The target is a DNA-binding transcriptional regulator of the MarR family from Comamonadaceae, and the sequence used may be one domain of it. The binder is a 124-residue nanobody, numbered sequentially along its chain.

Target sequence: MRHATDDEALHLGLALARAHARQQQRLEEHLGLWHGLALSDFLLLRVLAQSPEGRLATLPLAHALSVSPSALVRQLLPLEKTGLLIREAGTVRLRPVGRQLHGEAAQTVGAACAGAWRGVSMTEDIASALRSQLDAVACNAAGPAPRAWQS

Starting nanobody: EVQLVESGGGVVQPGRSLRLSCAASGFTLRVSVMHWVRQAPGKGLEWIGYINFKGKTIYNPSLKSLVTISRDDSTNTLYLQMNSLRAEDTAIYYCAKHNPGSLDPEDVRGFLYWGKGTLVTVSS

Co-folded model of the target and the binder:
């Protein structure tokens, strides 16, 4: 026997999963078409672009992307080879070419996201509250530091 | 400042090939989406194709077999190779830098930066 809040949580969780899957597919399509980027690579570049001087230590970067340190290194290798970033003794720094690519790709992502909200009534207050709740849900799902960092 | 300068146009006989160049400055060409567009006398703008960061090219289906877009990253230069030229290929050819806010690859009205164009005349 379920409480009404358990049914609401199930409904919301499945709706979120479907919206995420559709949006992820849309973003992958546009990033690939226009920039030759996977979404995961765009998100890595974005974290660096939002960091002071485009630089972040490897472990905080892995944490921000919710990946293991070894998975992060595998992702960084091709990005370094194409000249978008450079690895320096425990840190990663966005190069000017990578900053330009992120800036252009971010505008594509922004246009694609705006298109997803077309026809949805959204005030600034509602958007802010929704973002805050989604951040809280993501935090709860992550729990303590990811086990990959602890191994 | 973003600048685009096309060159390589001229008079060419039908059936011949021609390569156009577009020298870019003020940005790193290889990470931008770059387009070629043409305008025949008395006609509207016709999108030819584009190239992206990974070197993937997409072409106007009506021109796909006749054109090839490439670039040289070391010289920051975009190229359009045209083969088997016909009289209807007479046009001013432009290169253009993509407007990243545009999601329609064929909508040339939204391009932010254009070159001055180079004239190609195909005549016997």
């Amino acid at each position: 026997m379920r409480h009404a809040t358990d049914d609401e949580a199930l409904h919301l969780g499945l709706a979120l999963a479907r919206a995420h899957a559709r949006q992820q597919q849309r973003l992958e399509e546009h990033l690939g078409l226009w920039h030759g980027l996977a979404l995961s690579d765009f998100l890595l570049l974005r974290v660096l672009a939002q960091s002071p001087e485009g630089r972040l230590a490897t472990l905080p970067l892995a944490h921000a992307l919710s990946v293991s340190p070894s998975a992060l290194v595998r992702q960084l290798l091709p990005l370094e080879k194409t000249g978008l970033l450079i690895r320096e003794a425990g840190t990663v720094r966005l190069r000017p070419v990578g900053r330009q690519l992120h800036g252009e790709a971010a505008q594509t992502v922004g246009a694609a996201c705006a298109g997803a909200w077309r026809g949805v009534s959204m005030t600034e207050d509602i958007a802010s509250a929704l973002r805050s709740q989604l951040d809280a849900v993501a935090c709860n799902a992550a729990g303590p530091a990811p086990r990959a960092w602890q191994s | 400042e973003v600048q685009l300068v096309e060159s390589g146009g001229g008079v060419v006989q039908p059936g011949r090939s021609l390569r156009l160049s577009c020298a870019a400055s003020g940005f790193t060409l290889r990470v931008s989406v770059m387009h070629w567009v043409r305008q025949a006398p008395g006609k509207g703008l016709e999108w030819i194709g584009y190239i992206n960061f990974k070197g993937k090219t997409i072409y106007n289906p009506s021109l796909k077999s006749l054109v090839t877009i490439s670039r040289d990253d070391s010289t920051n230069t975009l190229y359009l190779q045209m083969n088997s030229l016909r009289a209807e290929d007479t046009a001013i050819y432009y290169c253009a830098k993509h407007n990243p806010g545009s999601l329609d690859p064929e909508d040339v009205r939204g391009f932010l930066y254009w070159g001055k164009g180079t004239l190609v005349t195909v005549s016997s």

The site is mostly helical, bringing target residues G32 to G36, including the aromatic W34, together with the stretch from P96 to A111. Each candidate adds mutations to the best design so far. All structures and binding effects described here are computed, not measured.

The first candidate carries V31→N, N52→L and H98→W. Binder V31 lies against target Q100 and L101, N52 hydrogen-bonds to the target backbone at G32 and L33, and binder N52 and H98 both touch target W34. Relative to the start, it is predicted to be a far poorer binder. No reliable pose emerges, so the cause is unresolved.

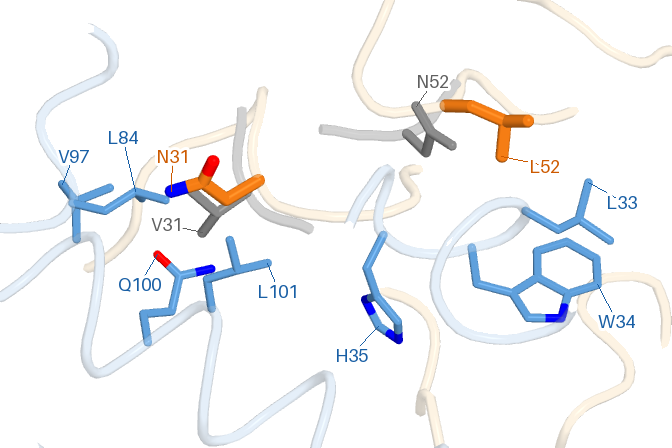
N52→L and V31→N near target L33, W34 and L101, with old side chains gray, new ones orange and target residues blue. The close-ups each come from a single predicted structure, whose polar contacts are dashed; the discussion ignores those that don't recur across predictions.

The next combines V31→Y, V33→L and F53→S, replacing residues that touch target Q100 and L101, W34, and L84 and L101, respectively. Predicted affinity falls sharply. The complex cannot be modelled with confidence, though crowding or lost hydrophobic contact is plausible.

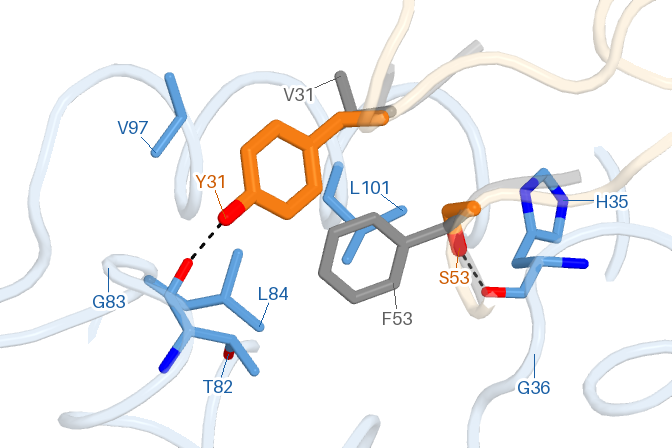
V31→Y and F53→S near target L84, V97 and L101.

T28→I, F53→R and G101→A follow. The threonine touches target V97 and bonds through its backbone to Q100, the phenylalanine rests on target L84 and L101, and the glycine grazes target Q107 and A111. In the modelled complex the change enhances affinity, and all three mutations are carried forward. Binder I28 adds packing against target Q100, while R53 hydrogen-bonds to the target backbone at H35 and G36 and still touches L101. Arginine plausibly suits this spot by offering donors to backbone carbonyls from a long, partly nonpolar stem, although its contribution is not isolated.

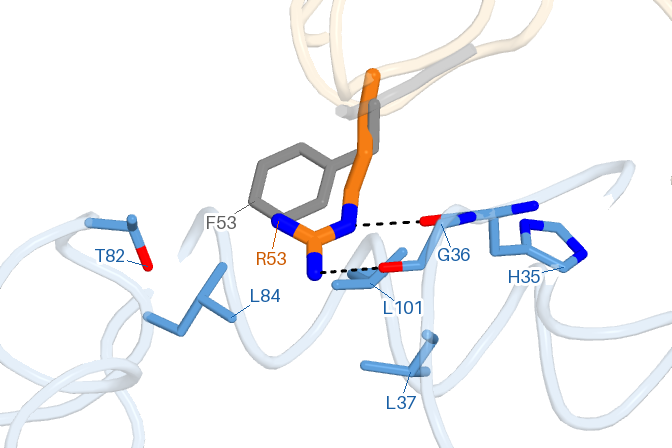
F53→R near target H35, G36 and L101.

R53→W and A101→G replace that backbone-bonding arginine and the alanine grazing target Q107 and A111. The pair is predicted to be unfavorable for binding. The tryptophan spreads over target H35, G36, T82, L84 and L101 without hydrogen bonds, suggesting that broader packing is no substitute for arginine.

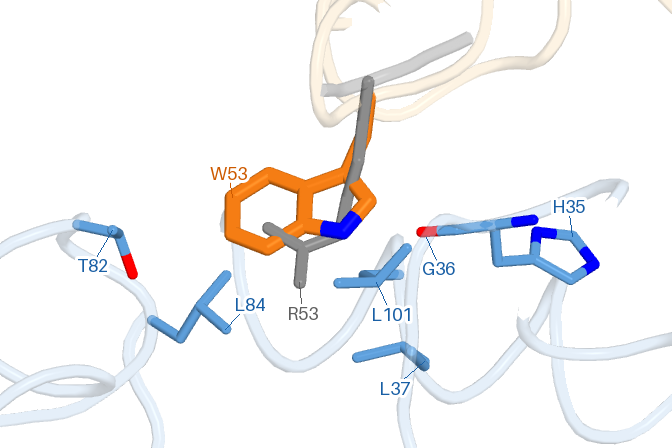
R53→W near target H35, G36 and L84.

V31→I, R53→L and K54→T alter the valine against target V97, Q100 and L101, the same arginine, and a lysine resting on target G36. The prediction classes this set as affinity-reducing. Binder I31 keeps the valine's partners, but L53 touches only target H35, T54 has no stable contact, and binder S32 loses its bond to target E104. A looser hold on the target loop is a likely cause.

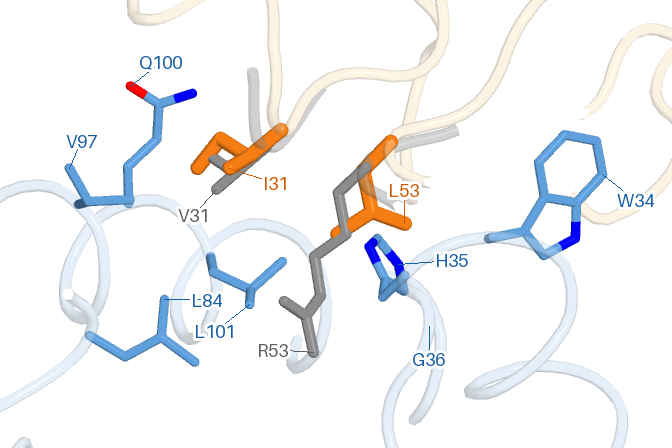
V31→I and R53→L near target H35, V97 and L101.

I28→T and R53→W exchange the isoleucine on target V97 and Q100 and the arginine at target H35 and G36. Predicted binding goes down. Binder T28 retains only its backbone bond, and W53 packs without hydrogen bonding. A new bond from binder K54 to target G36 apparently does not compensate.

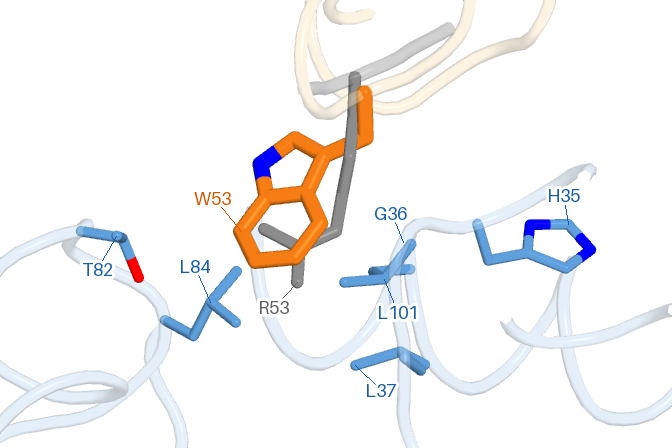
R53→W near target H35, T82 and L101.

I28→N changes the same isoleucine, while Y50→H replaces a ring lying on target L33 and W34. Relative to the best design so far, the candidate is a roughly equivalent binder in prediction and is not adopted. The asparagine keeps target V97 and the backbone bond to Q100, and the histidine keeps target W34, which may explain the tolerance.

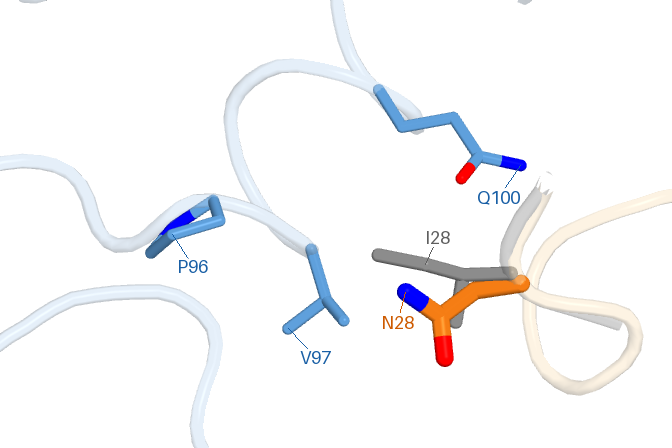
I28→N near target P96, V97 and Q100.

I28→T, R53→W and A101→G next appear together, altering contacts with target V97 and Q100, H35 and G36, and, marginally, Q107 and A111. Computed affinity drops steeply. Binder T28 loses its packing, while W53 packs widely and bonds to the backbone of target H35. Since the drop exceeds that of either earlier tryptophan pair, binder I28 and A101 each seem to help in this background, though contacts do not explain the alanine's effect.

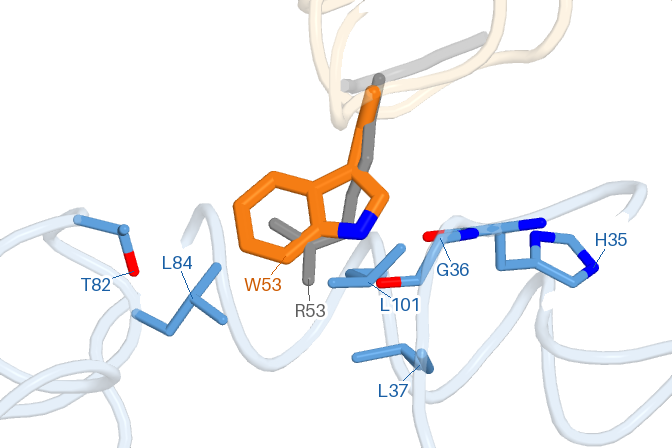
R53→W near target H35, G36 and L37.

R30→L, K97→N and H98→W replace an arginine that bonds to the backbone of target T82 and touches V97, a lysine salt-bridged to target E104, and a histidine on target W34. For the modelled complex, this is an affinity-reducing change. The tryptophan still meets target W34, but the leucine disengages, the asparagine only brushes target E104, and binder P100 loses its bonds to target T108. The missing salt bridge may well contribute.

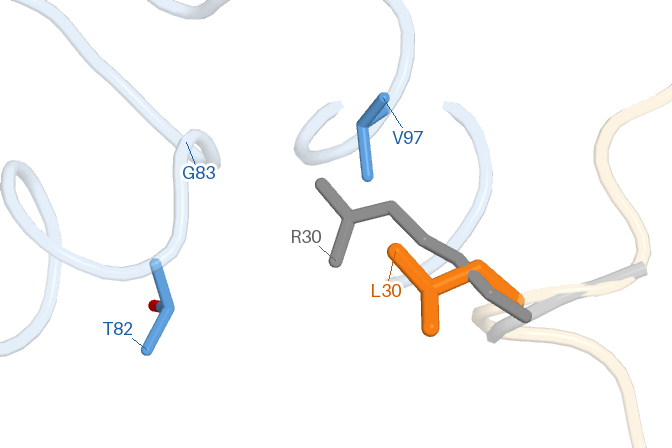
R30→L near target T82, G83 and V97.

R53→H, K54→Q and A101→H change the two basic residues at target G36 and the alanine near target Q107. The combination is predicted to be unfavorable. Binder Q54 and H101 gain hydrogen bonds to target G36 and Q107, respectively, but H53 lacks the arginine's bonds and binder S32 releases target E104. These losses, or the reduced positive charge, may outweigh the gains.

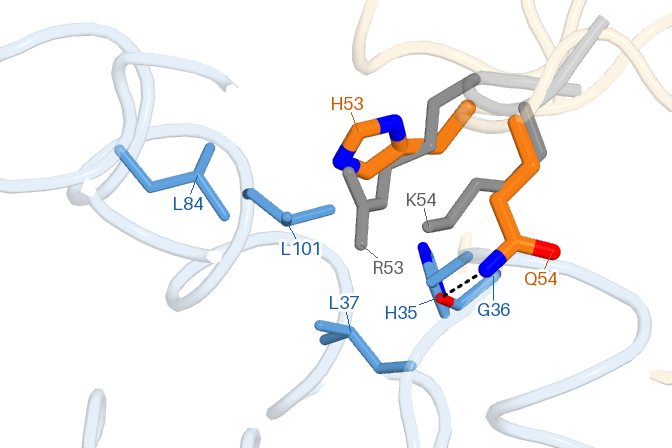
R53→H and K54→Q near target H35, G36 and L101.

V33→T, L103→K and E106→I replace a valine on target W34, a leucine on target H30, A111 and A112, and a glutamate without a stable partner. The set is computed to be affinity-enhancing and is carried forward. Binder T33 now hydrogen-bonds to the backbone of target W34, I106 grazes that residue, and K103 makes no lasting contact. The new bond, or a more positive binder facing target E104, may offset the lost packing and the lost bond from binder S32 to that glutamate.

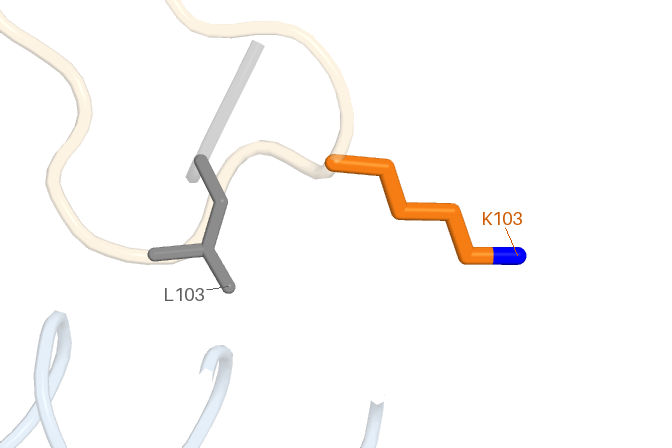
L103→K, with the earlier binder laid onto the new pose and no target residue close enough to draw.

On this background, I28→T and R53→W again alter the contacts with target V97 and Q100 and with H35 and G36, joined by G110→E at a position with no stable contact. Predicted binding goes down markedly. Here binder W53 keeps both backbone bonds, so those bonds alone cannot explain the apparent preference for arginine. The contacts offer little explanation, although the shift toward negative charge could matter.

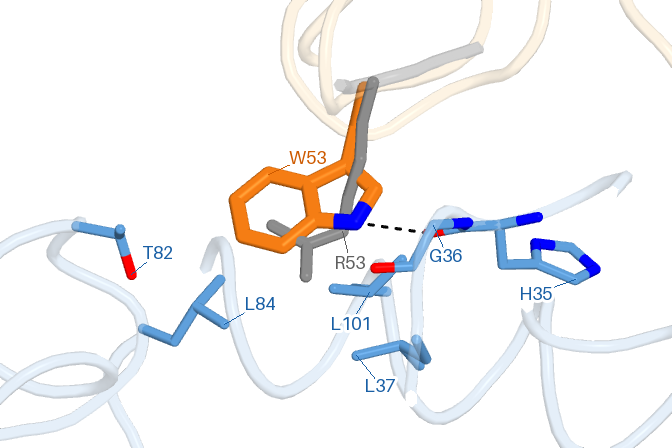
R53→W near target H35, G36 and T82.

S32→Y, R53→F and H98→Y replace a serine bonded to target Q100, the arginine at the target loop, and the histidine on target W34. Compared with the best design so far, this is predicted to be a much poorer binder. No dependable pose is found, though tyrosine may be too large for the serine's place.

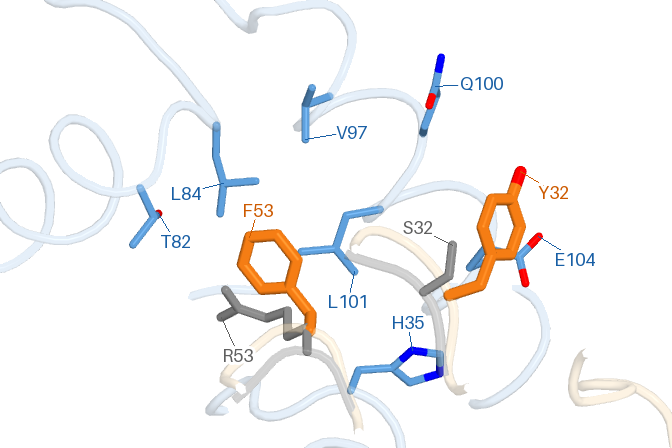
R53→F and S32→Y near target H35, Q100 and E104.

S32→H, R53→I and A101→N change the same serine and arginine, along with the alanine near target Q107. Expected affinity is far lower. The binder's placement is again uncertain, and the effects of the mutations cannot be separated.

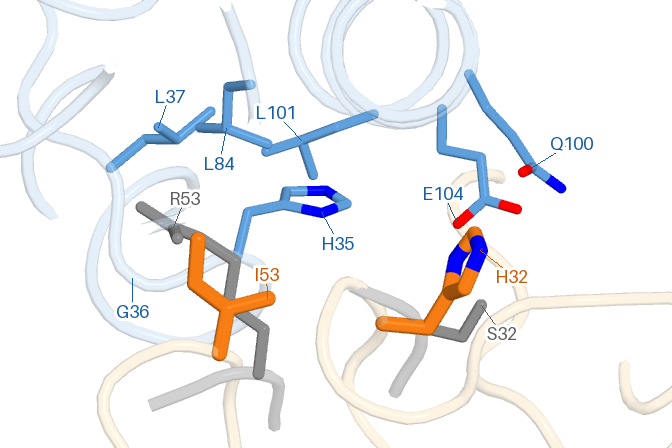
R53→I and S32→H near target G36, Q100 and E104.

R30→G and P100→Y remove the arginine at target T82 and V97 and the proline against target E104 and Q107. In the modelled complex the variant enhances affinity, and both mutations are kept. Binder Y100 reaches target W34 and H35, retains E104 and Q107, and hydrogen-bonds to E104. Binder G30 has no stable contact and Y50 releases target L33, but binder I28 gains target P96 and S32 regains its bond to target E104. The tyrosine plausibly helps by bridging both halves of the site, though the glycine may also let its loop settle.

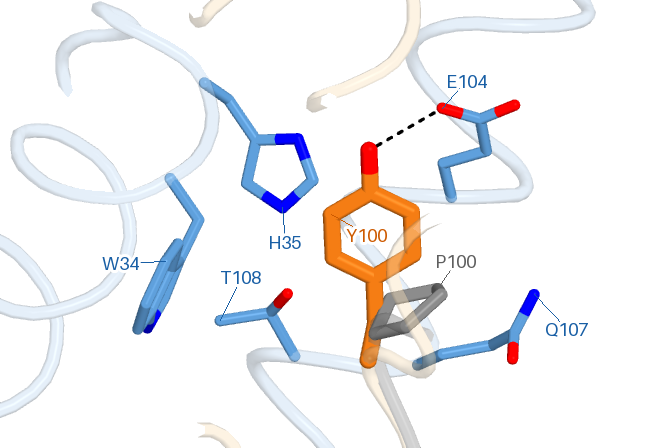
P100→Y near target W34, H35, E104 and Q107.

Y100→P, A101→G and K103→L restore starting residues in place of that bridging tyrosine, the alanine grazing target Q107 and A111, and a lysine now near the like-charged target R118. The reversion is predicted to be unfavorable for binding. The proline forms a backbone bond with target T108 and the leucine meets target A111, but these apparently do not make up for the tyrosine's reach and hydrogen bond.

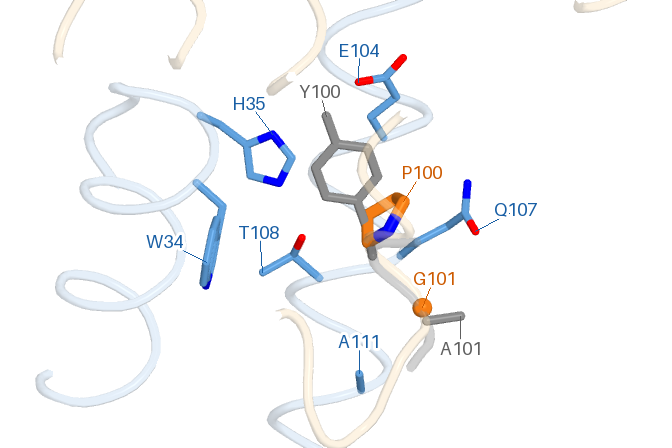
Y100→P and A101→G near target W34, E104 and T108.

S32→E, S102→G and K103→F replace the serine bonded to target Q100 and E104, a serine without a stable partner, and the lysine near target R118. The prediction marks them as strongly affinity-reducing. Binder E32 keeps the bond to target Q100 but brings negative charge against target E104, which also loses its bond to binder Y100. Repulsion is a likely cause, as the other new residues make little or no contact.

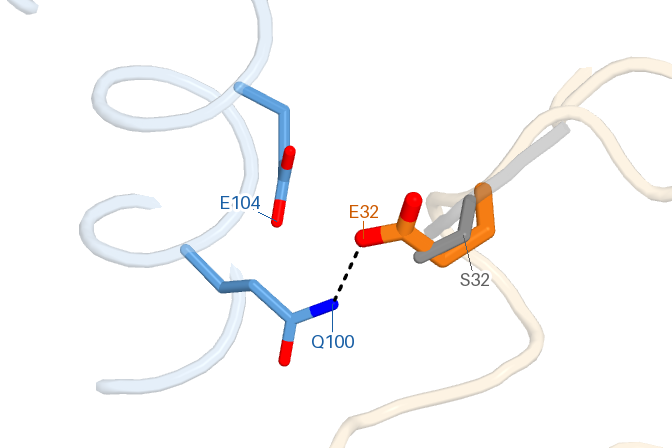
S32→E near target Q100 and E104.

S32→D, K97→P and Y100→H change the binder's polar partners of target E104 together. Predicted binding goes down severely. There is no trustworthy pose to inspect, but adding an acid near that glutamate while removing its salt bridge would be expected to hurt.

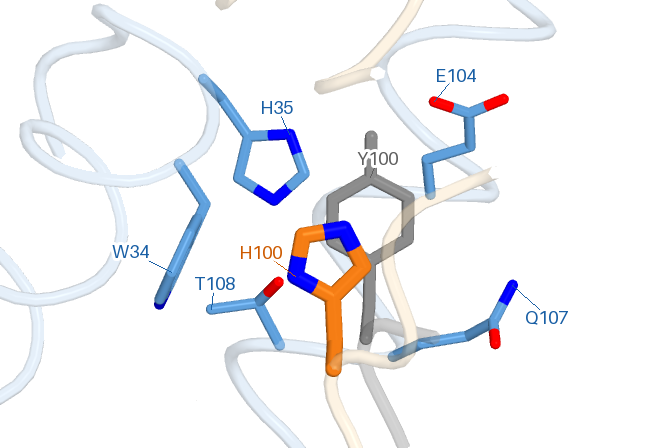
Y100→H, laid onto the earlier design's pose, near target W34, H35 and E104.

The best design overall is the candidate that introduces R30→G and P100→Y. It also carries T28→I, V33→T, F53→R, G101→A, L103→K and E106→I, and is predicted to bind far better than the start, with a confidently modelled interface.

Final nanobody: EVQLVESGGGVVQPGRSLRLSCAASGFILGVSTMHWVRQAPGKGLEWIGYINRKGKTIYNPSLKSLVTISRDDSTNTLYLQMNSLRAEDTAIYYCAKHNYASKDPIDVRGFLYWGKGTLVTVSS

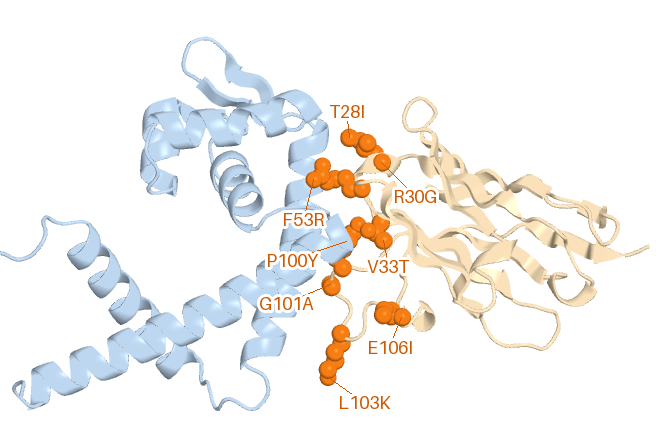
The final complex, with the target pale blue, the binder pale orange and side chains that differ from the start as orange spheres.

The predictions favor a binder that surrounds target W34 and complements target E104. Binder Y50, H98 and P105 supply rings against the tryptophan, and a small polar T33 bonds to its backbone. The glutamate is met by a small hydroxyl at binder position 32, a positive charge at 97, and a tyrosine at 100 that spans both target residues. Binder N52 and R53 offer hydrogen bonds to the target backbone at L33, H35 and G36, while aliphatic residues at binder positions 28 and 31 cover target P96, V97, Q100 and L101.

The predictions disfavor acidic or bulky residues at binder position 32, loss of the salt bridge at 97, and exchange of R53 for aromatic or aliphatic residues, even when packing broadens. The starting contacts at binder positions 30 and 103 appear dispensable. Because every candidate combines mutations, these preferences remain inferences, best supported where they recur.